# A helical minibinder against the quinol monooxygenase YgiN

The starting design was an 82-residue minibinder that laid its first two helices against a largely helical face of YgiN from Actinomycetes. All structures and outcomes here were computed, and none was measured.

Target sequence: MTLCHPPLTGAEIAIIGQGVIDESRRADLMERLEVLRRIAADEPGTLAWQWYCDLKDPSVLCVYELYSDREALDLHREHVLHLLPGVGECFSTPIAPRRVRPMASRA

Starting binder: MSKSDKKFLKAIAEYLEIKVKKARKASGEKREKYIKSIKRILETLAEHFKFLQKVSEKIKNAKNPDELAEVIKEIADEVEKQ

Structure prediction before any mutation:
Amino acid sequence: MTLCHPPLTGAEIAIIGQGVIDESRRADLMERLEVLRRIAADEPGTLAWQWYCDLKDPSVLCVYELYSDREALDLHREHVLHLLPGVGECFSTPIAPRRVRPMASRA
Amino acid sequence: MSKSDKKFLKAIAEYLEIKVKKARKASGEKREKYIKSIKRILETLAEHFKFLQKVSEKIKNAKNPDELAEVIKEIADEVEKQ
């Protein structure tokens, strides 16, 4: 039995994290995240860029981002550096991102 | 429009100006990809901010980076009026 996964090279970097939305800013957040999503969609090394609401608490936002390598992550960061303050102010508890790698190491 | 909205829109306009410069240097499919990317972001902004809906047809009809630069400048000017 195989779970549906894209093949990973082992060089990928993922960002996972969660934060609490300021509910008075939810509409602003959704719009600003859509802009960031469109930026991410055109980045060659950004393999996934997704946001989710927690199933039990819709004020909790969870993010998942996947980059092919460090250069891809750095390019995305460069593109959105000056946009991030506008996203961050829409949270009552800011996202605390974790940078993670595929568990299995390359040979 | 809030002060936060103005700051975000100014930051997006700056990002889009950089992308226009890249589009000017590109050719073929890469150039068209930049143009399409810029248009999608502009369309998202125009859908969200009513005062930007007046540029929607210019966004749709823009065919090259210079025309997109004009739209971006018009948006920046409108933001300053708000």

On binder helix 1, Phe8 and Ile12 covered the target's Val35 and Leu83, Ala11 met His82, and Tyr15 lay against Ile39 and His79. Binder Ser4 hydrogen-bonded to target Arg25, Arg32 and Glu89, while binder Asp5 formed a salt bridge with Arg32. Along binder helix 2, Ser37, Arg40, Thr44 and His48 followed a charged strip of the target made of Asp42, Arg38, Glu34 and Glu31.

## S4I+R40L+I41V+L45G

Predicted binding by the S4I+R40L+I41V+L45G mutant fell far behind that of the starting design. Isoleucine lacked the hydroxyl of binder Ser4, leucine replaced an arginine resting on target Arg38, and glycine may have loosened helix 2. No reliable pose emerged to distinguish these possible causes.

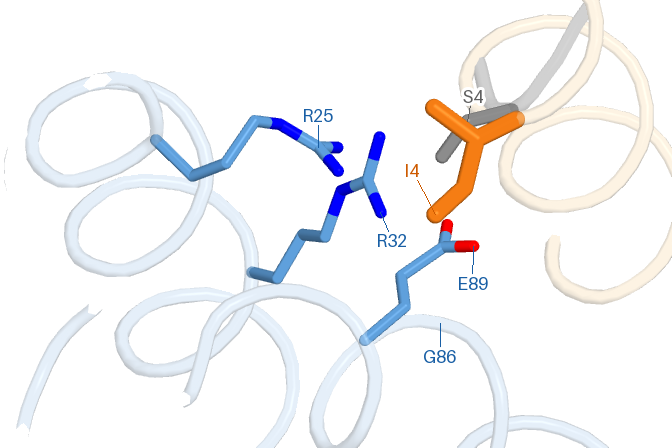
S4I is overlaid on the earlier pose, with the old side chain gray, the new one orange, and target Arg25, Arg32 and Glu89 blue. Here and below, any dashes link polar atoms that lie close in one sampled model; the text follows the consensus of the predictions, so the two can differ.

## S4R+A11V

The predicted effect of S4R+A11V was much weaker binding. The mutant's placement was uncertain, but arginine could have been repelled by target Arg25 and Arg32, and branched valine might have crowded target His82.

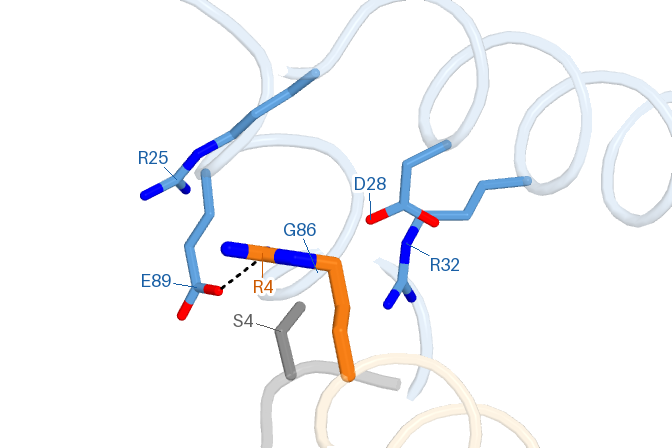
S4R is shown with target Arg25, Asp28, Arg32 and Glu89.

## F8M+Y15M

The F8M+Y15M mutant showed far poorer predicted binding. Both rings at the helix 1 interface became flexible chains, and no dependable complex resulted. Methionine is hydrophobic too, which suggested that shape or rigidity mattered at one or both sites.

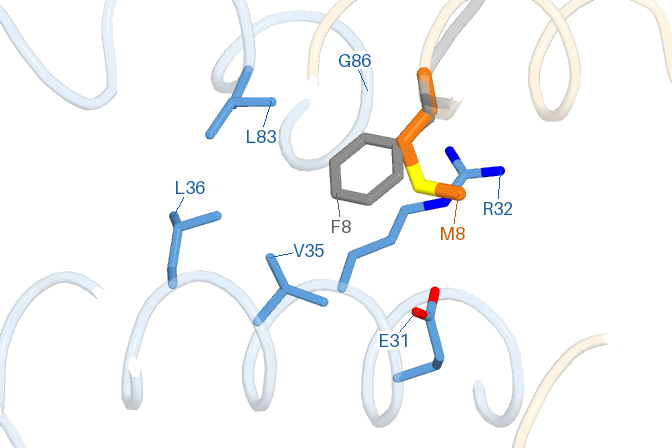
F8M is superimposed on the earlier pose beside target Arg32, Val35, Leu36 and Leu83.

## D66E

For D66E, the computed verdict on binding was neutral. This position on binder helix 4 made no lasting target contact with either acid. A salt bridge appeared between binder Arg40 and target Asp42, but the swap was not kept.

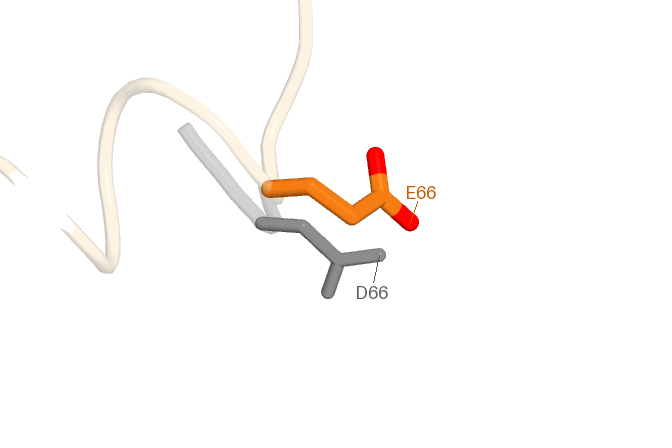
D66E is shown with no target residue near enough to draw.

## Y15E+K19R+S37H+R40E

The Y15E+K19R+S37H+R40E mutant was predicted to bind less tightly than the starting design, still the current lead. Its pose was unresolved. Glutamate at binder position 40 might have suited target Arg38, but any benefit was possibly outweighed by losing the Tyr15 ring and the serine that bonded to target Asp42.

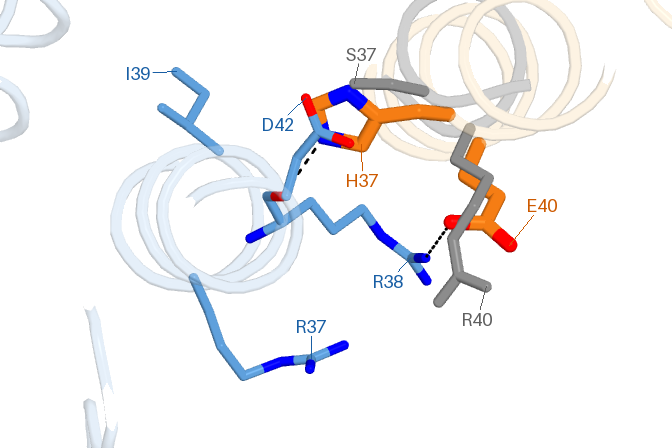
S37H and R40E are shown with target Arg37, Arg38, Ile39 and Asp42.

## F8L+I41T

Modelled binding by F8L+I41T trailed the current lead by a wide margin, with no trustworthy pose. Leucine offered less surface than the ring that had met target Arg32, Val35 and Leu83. Threonine added polarity where binder Ile41 had grazed target Val35 and Ile39, so either swap could have thinned the hydrophobic contact.

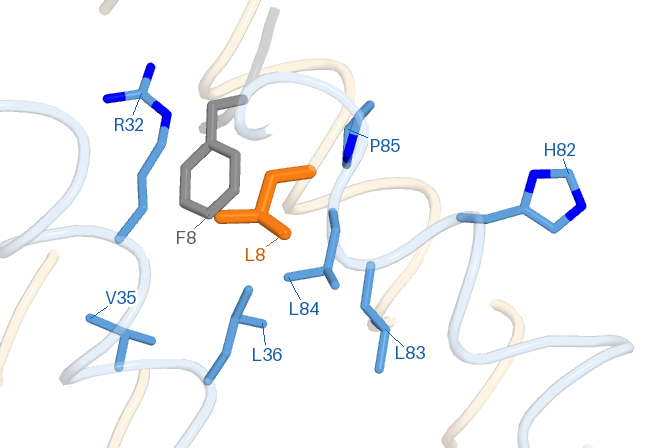
F8L is shown among target Arg32, Val35, Leu36 and Leu83.

## I12Y

I12Y was expected to weaken binding greatly. Although the mutant could not be placed with confidence, this lone swap suggested that the space beside target Val35 and Leu83 could not take a large ring with a polar tip.

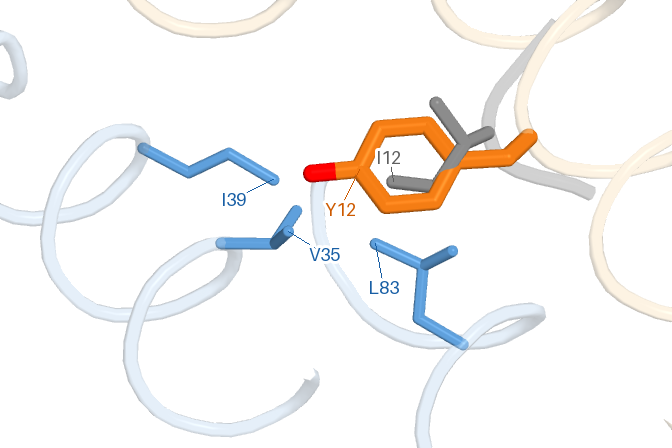
I12Y is overlaid on the earlier pose near target Val35, Ile39 and Leu83.

## R40K

The R40K mutant showed essentially unchanged predicted binding and was set aside. Binder Arg40 had leaned on target Arg38 despite their like charges, whereas lysine only brushed it. That packing apparently contributed little on balance.

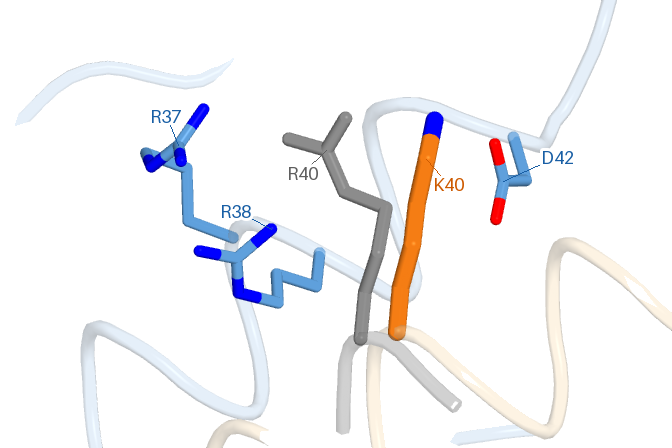
R40K is shown with target Arg37, Arg38 and Asp42.

## S4A+F8Y+Y15S+K22F

For S4A+F8Y+Y15S+K22F, the predicted verdict was strongly unfavorable. The binder lost the Ser4 hydroxyl and the Tyr15 ring, and gained a hydroxyl at position 8, which had faced nonpolar target Val35 and Leu83. Each was a plausible cost, but no credible pose was available to test them.

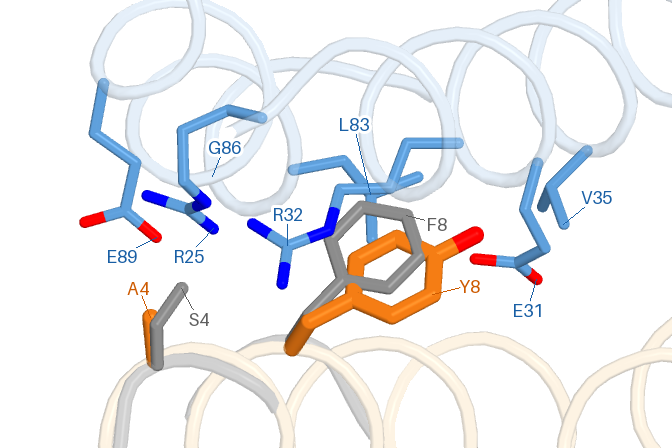
F8Y and S4A are laid onto the earlier pose with target Arg25, Arg32, Val35, Leu83 and Glu89.

## A11S+I41F

The A11S+I41F mutant was modelled as binding far less tightly than the current lead, and its placement was doubtful. Phenylalanine may have been too bulky beside target Val35, Arg38 and Ile39, while serine generally supports a helix less well than alanine.

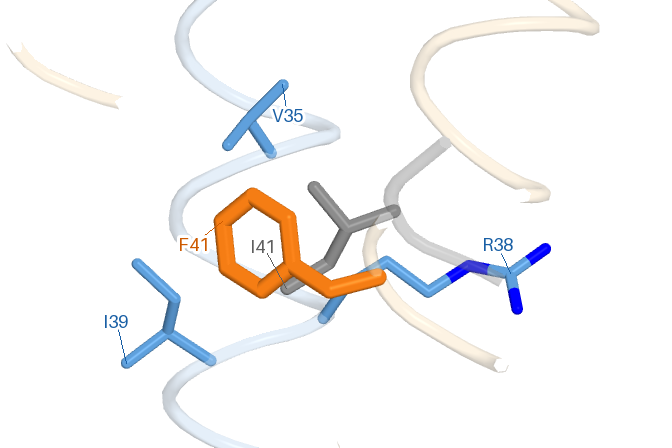
I41F is shown beside target Val35, Arg38 and Ile39.

## I12V

Predicted binding by the I12V mutant surpassed that of the starting design, making it the current lead. Valine, one carbon smaller, met target Val35 and Leu83 just as isoleucine had, so the contacts did not explain the gain. Together with I12Y, the result suggested a tight site where a compact side chain let the helix seat better.

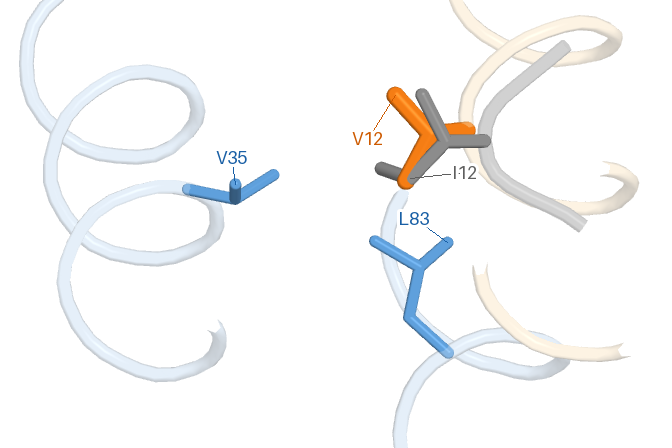
I12V is shown with target Val35 and Leu83.

## K19I+H48L

The predicted effect of K19I+H48L was stronger binding, and both swaps joined I12V in the current lead. In the I12V design, binder Lys19 had formed a salt bridge with target Asp42; isoleucine gave this up and only skimmed target His79. Binder His48 had touched target Ala27 and Glu31 and hydrogen-bonded to Asp28, whereas leucine lay against Glu31 and Glu34.

Elsewhere, binder Ser4 gained a hydrogen bond to target Arg25 and binder Ser37 settled against Asp42, while binder Arg40 and Thr44 lost their packing with Arg38 and Glu34, respectively. Leucine may have suited the nonpolar stems of the glutamates, but neither swap was tested alone.

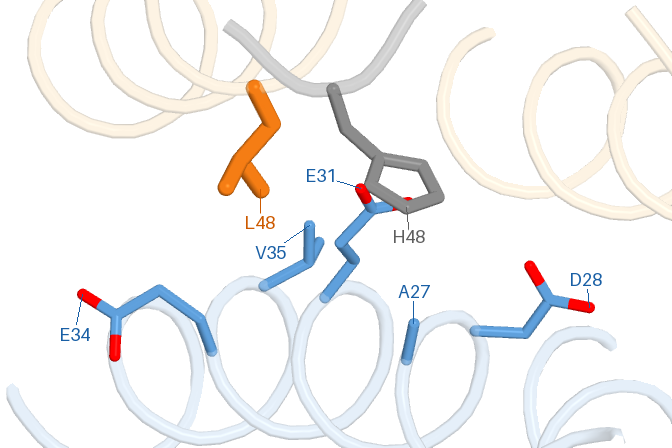
H48L is shown with target Ala27, Asp28, Glu31 and Glu34.

## A11Q+T44E

The A11Q+T44E mutant showed much poorer computed binding and no settled pose. Binder Ala11 had fitted against target His82 and Leu83, perhaps leaving no room for glutamine. Binder Thr44 had hydrogen-bonded to target Arg38; glutamate could in principle pair with that arginine, but risked repulsion from nearby target Glu34.

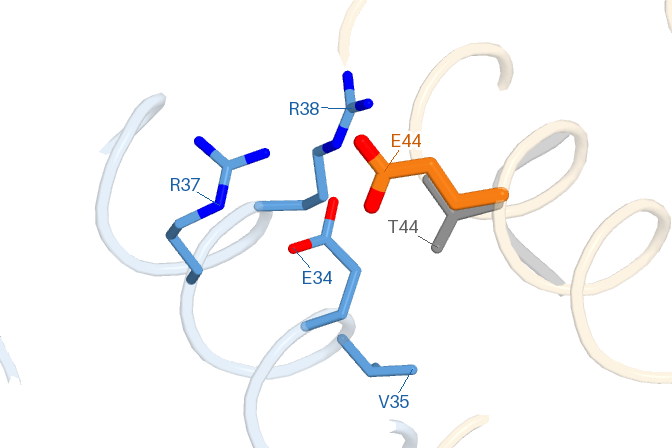
T44E is overlaid on the earlier pose with target Glu34, Val35, Arg37 and Arg38.

## S4A+Y15V+I19V+L45F

For S4A+Y15V+I19V+L45F, the modelled verdict was heavily unfavorable. The binder again lost its Ser4 hydroxyl and Tyr15 ring, and added bulk where Leu45 had lightly touched target Val35. With the arrangement uncertain, the loss could not be assigned to one swap.

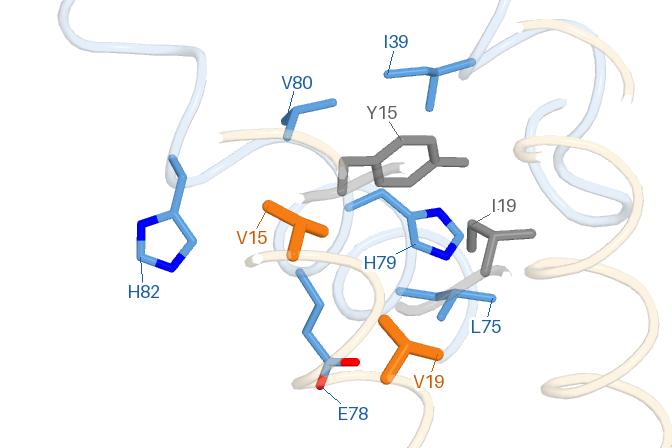
Y15V and I19V are shown with target Ile39, Leu75, His79 and His82.

## A11Y+K22I+R40S+F49Y

The A11Y+K22I+R40S+F49Y mutant was predicted to bind far less tightly than the current lead. No convincing pose was found. Tyrosine at binder position 11 may have collided with target His82 and Leu83, and serine could not maintain the salt bridge that binder Arg40 had made with target Asp42.

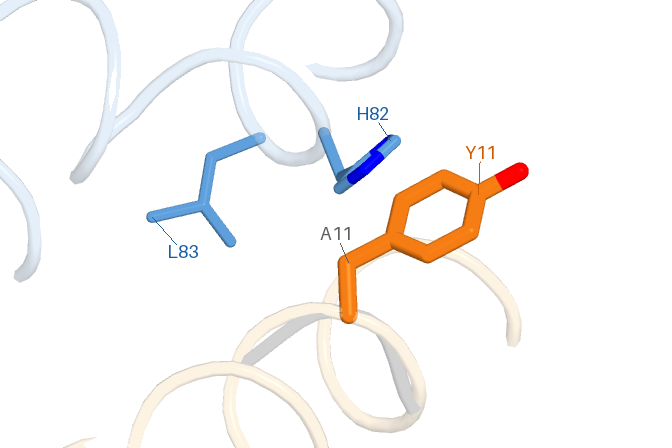
A11Y is superimposed on the earlier pose beside target His82 and Leu83.

## D5T+I19R+S37A+S56K

Computed binding by D5T+I19R+S37A+S56K exceeded that of the current lead, and all four swaps were kept. Binder Asp5 had paired with target Arg32 but sat near the acidic Asp28 and Glu31. Threonine hydrogen-bonded to Arg32 without that charge, plausibly easing repulsion. Binder Arg19 both rested on and hydrogen-bonded to target His79, which isoleucine had scarcely reached.

Binder Ala37 stayed against target Asp42 without serine's hydrogen bond, and position 56 had no stable contact before or after. Binder Phe49 and Arg40 gained packing with target Glu31 and Arg38, respectively, while binder Ala11 lost its packing and Ser4 its bond to target Arg25. The share owed to each swap remained unknown.

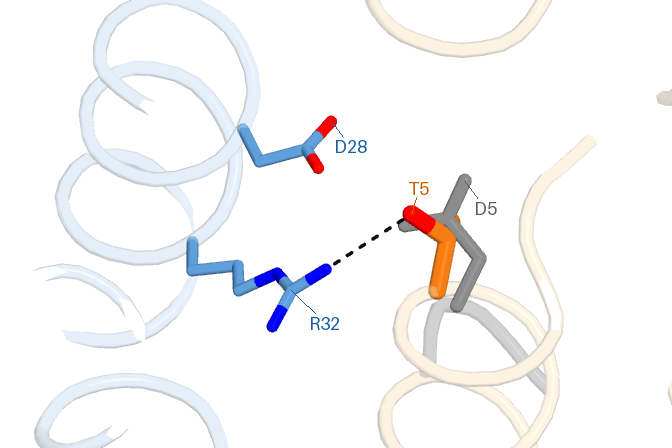
D5T is shown with target Asp28 and Arg32.

## D5T+I12V+K19R+S37A+H48L+S56K

The best design overall carried these six swaps relative to the start. It was predicted to bind far better than the starting design, through a confidently modelled interface.

Final binder: MSKSTKKFLKAVAEYLEIRVKKARKASGEKREKYIKAIKRILETLAELFKFLQKVKEKIKNAKNPDELAEVIKEIADEVEKQ

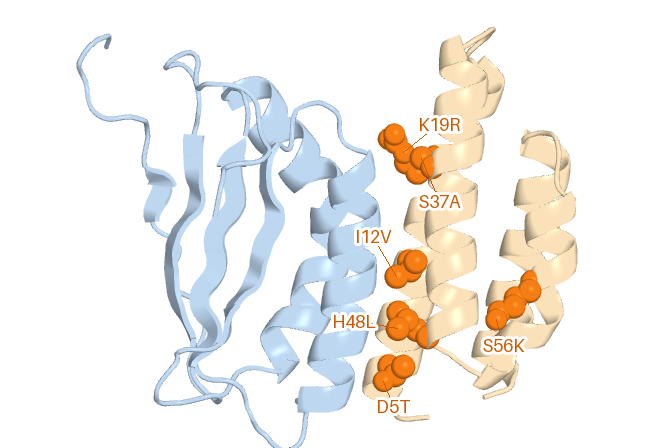
The final complex is shown with the target pale blue, the binder pale orange, and side chains that differ from the start as orange spheres.

## What YgiN wanted from a binder

The predictions favored a closely fitted hydrophobic center: binder Phe8 and a compact Val12 over target Val35 and Leu83, Tyr15 against target Ile39 and His79, and Ile41 against target Arg38 and Ile39. At the rim, the preferred design offered small hydroxyl side chains, Ser4 and Thr5, to target Arg32, and a long hydrogen-bonding Arg19 to target His79. Binder Leu48 and Phe49 covered target Glu31, Thr44 met target Arg38, and Arg40 paired with target Asp42, though lysine had served about equally in the starting design. Most of these preferences were inferred from combined swaps.

The predictions argued most directly against tyrosine at binder position 12. They also disfavored every mutant that replaced Ser4, Phe8, Ala11, Tyr15, Ile41, Thr44 or Leu45, always alongside other changes. On that evidence, they favored keeping the aromatic rings, avoiding extra bulk or polarity in the center, and refining the rim with its neighboring charges in mind.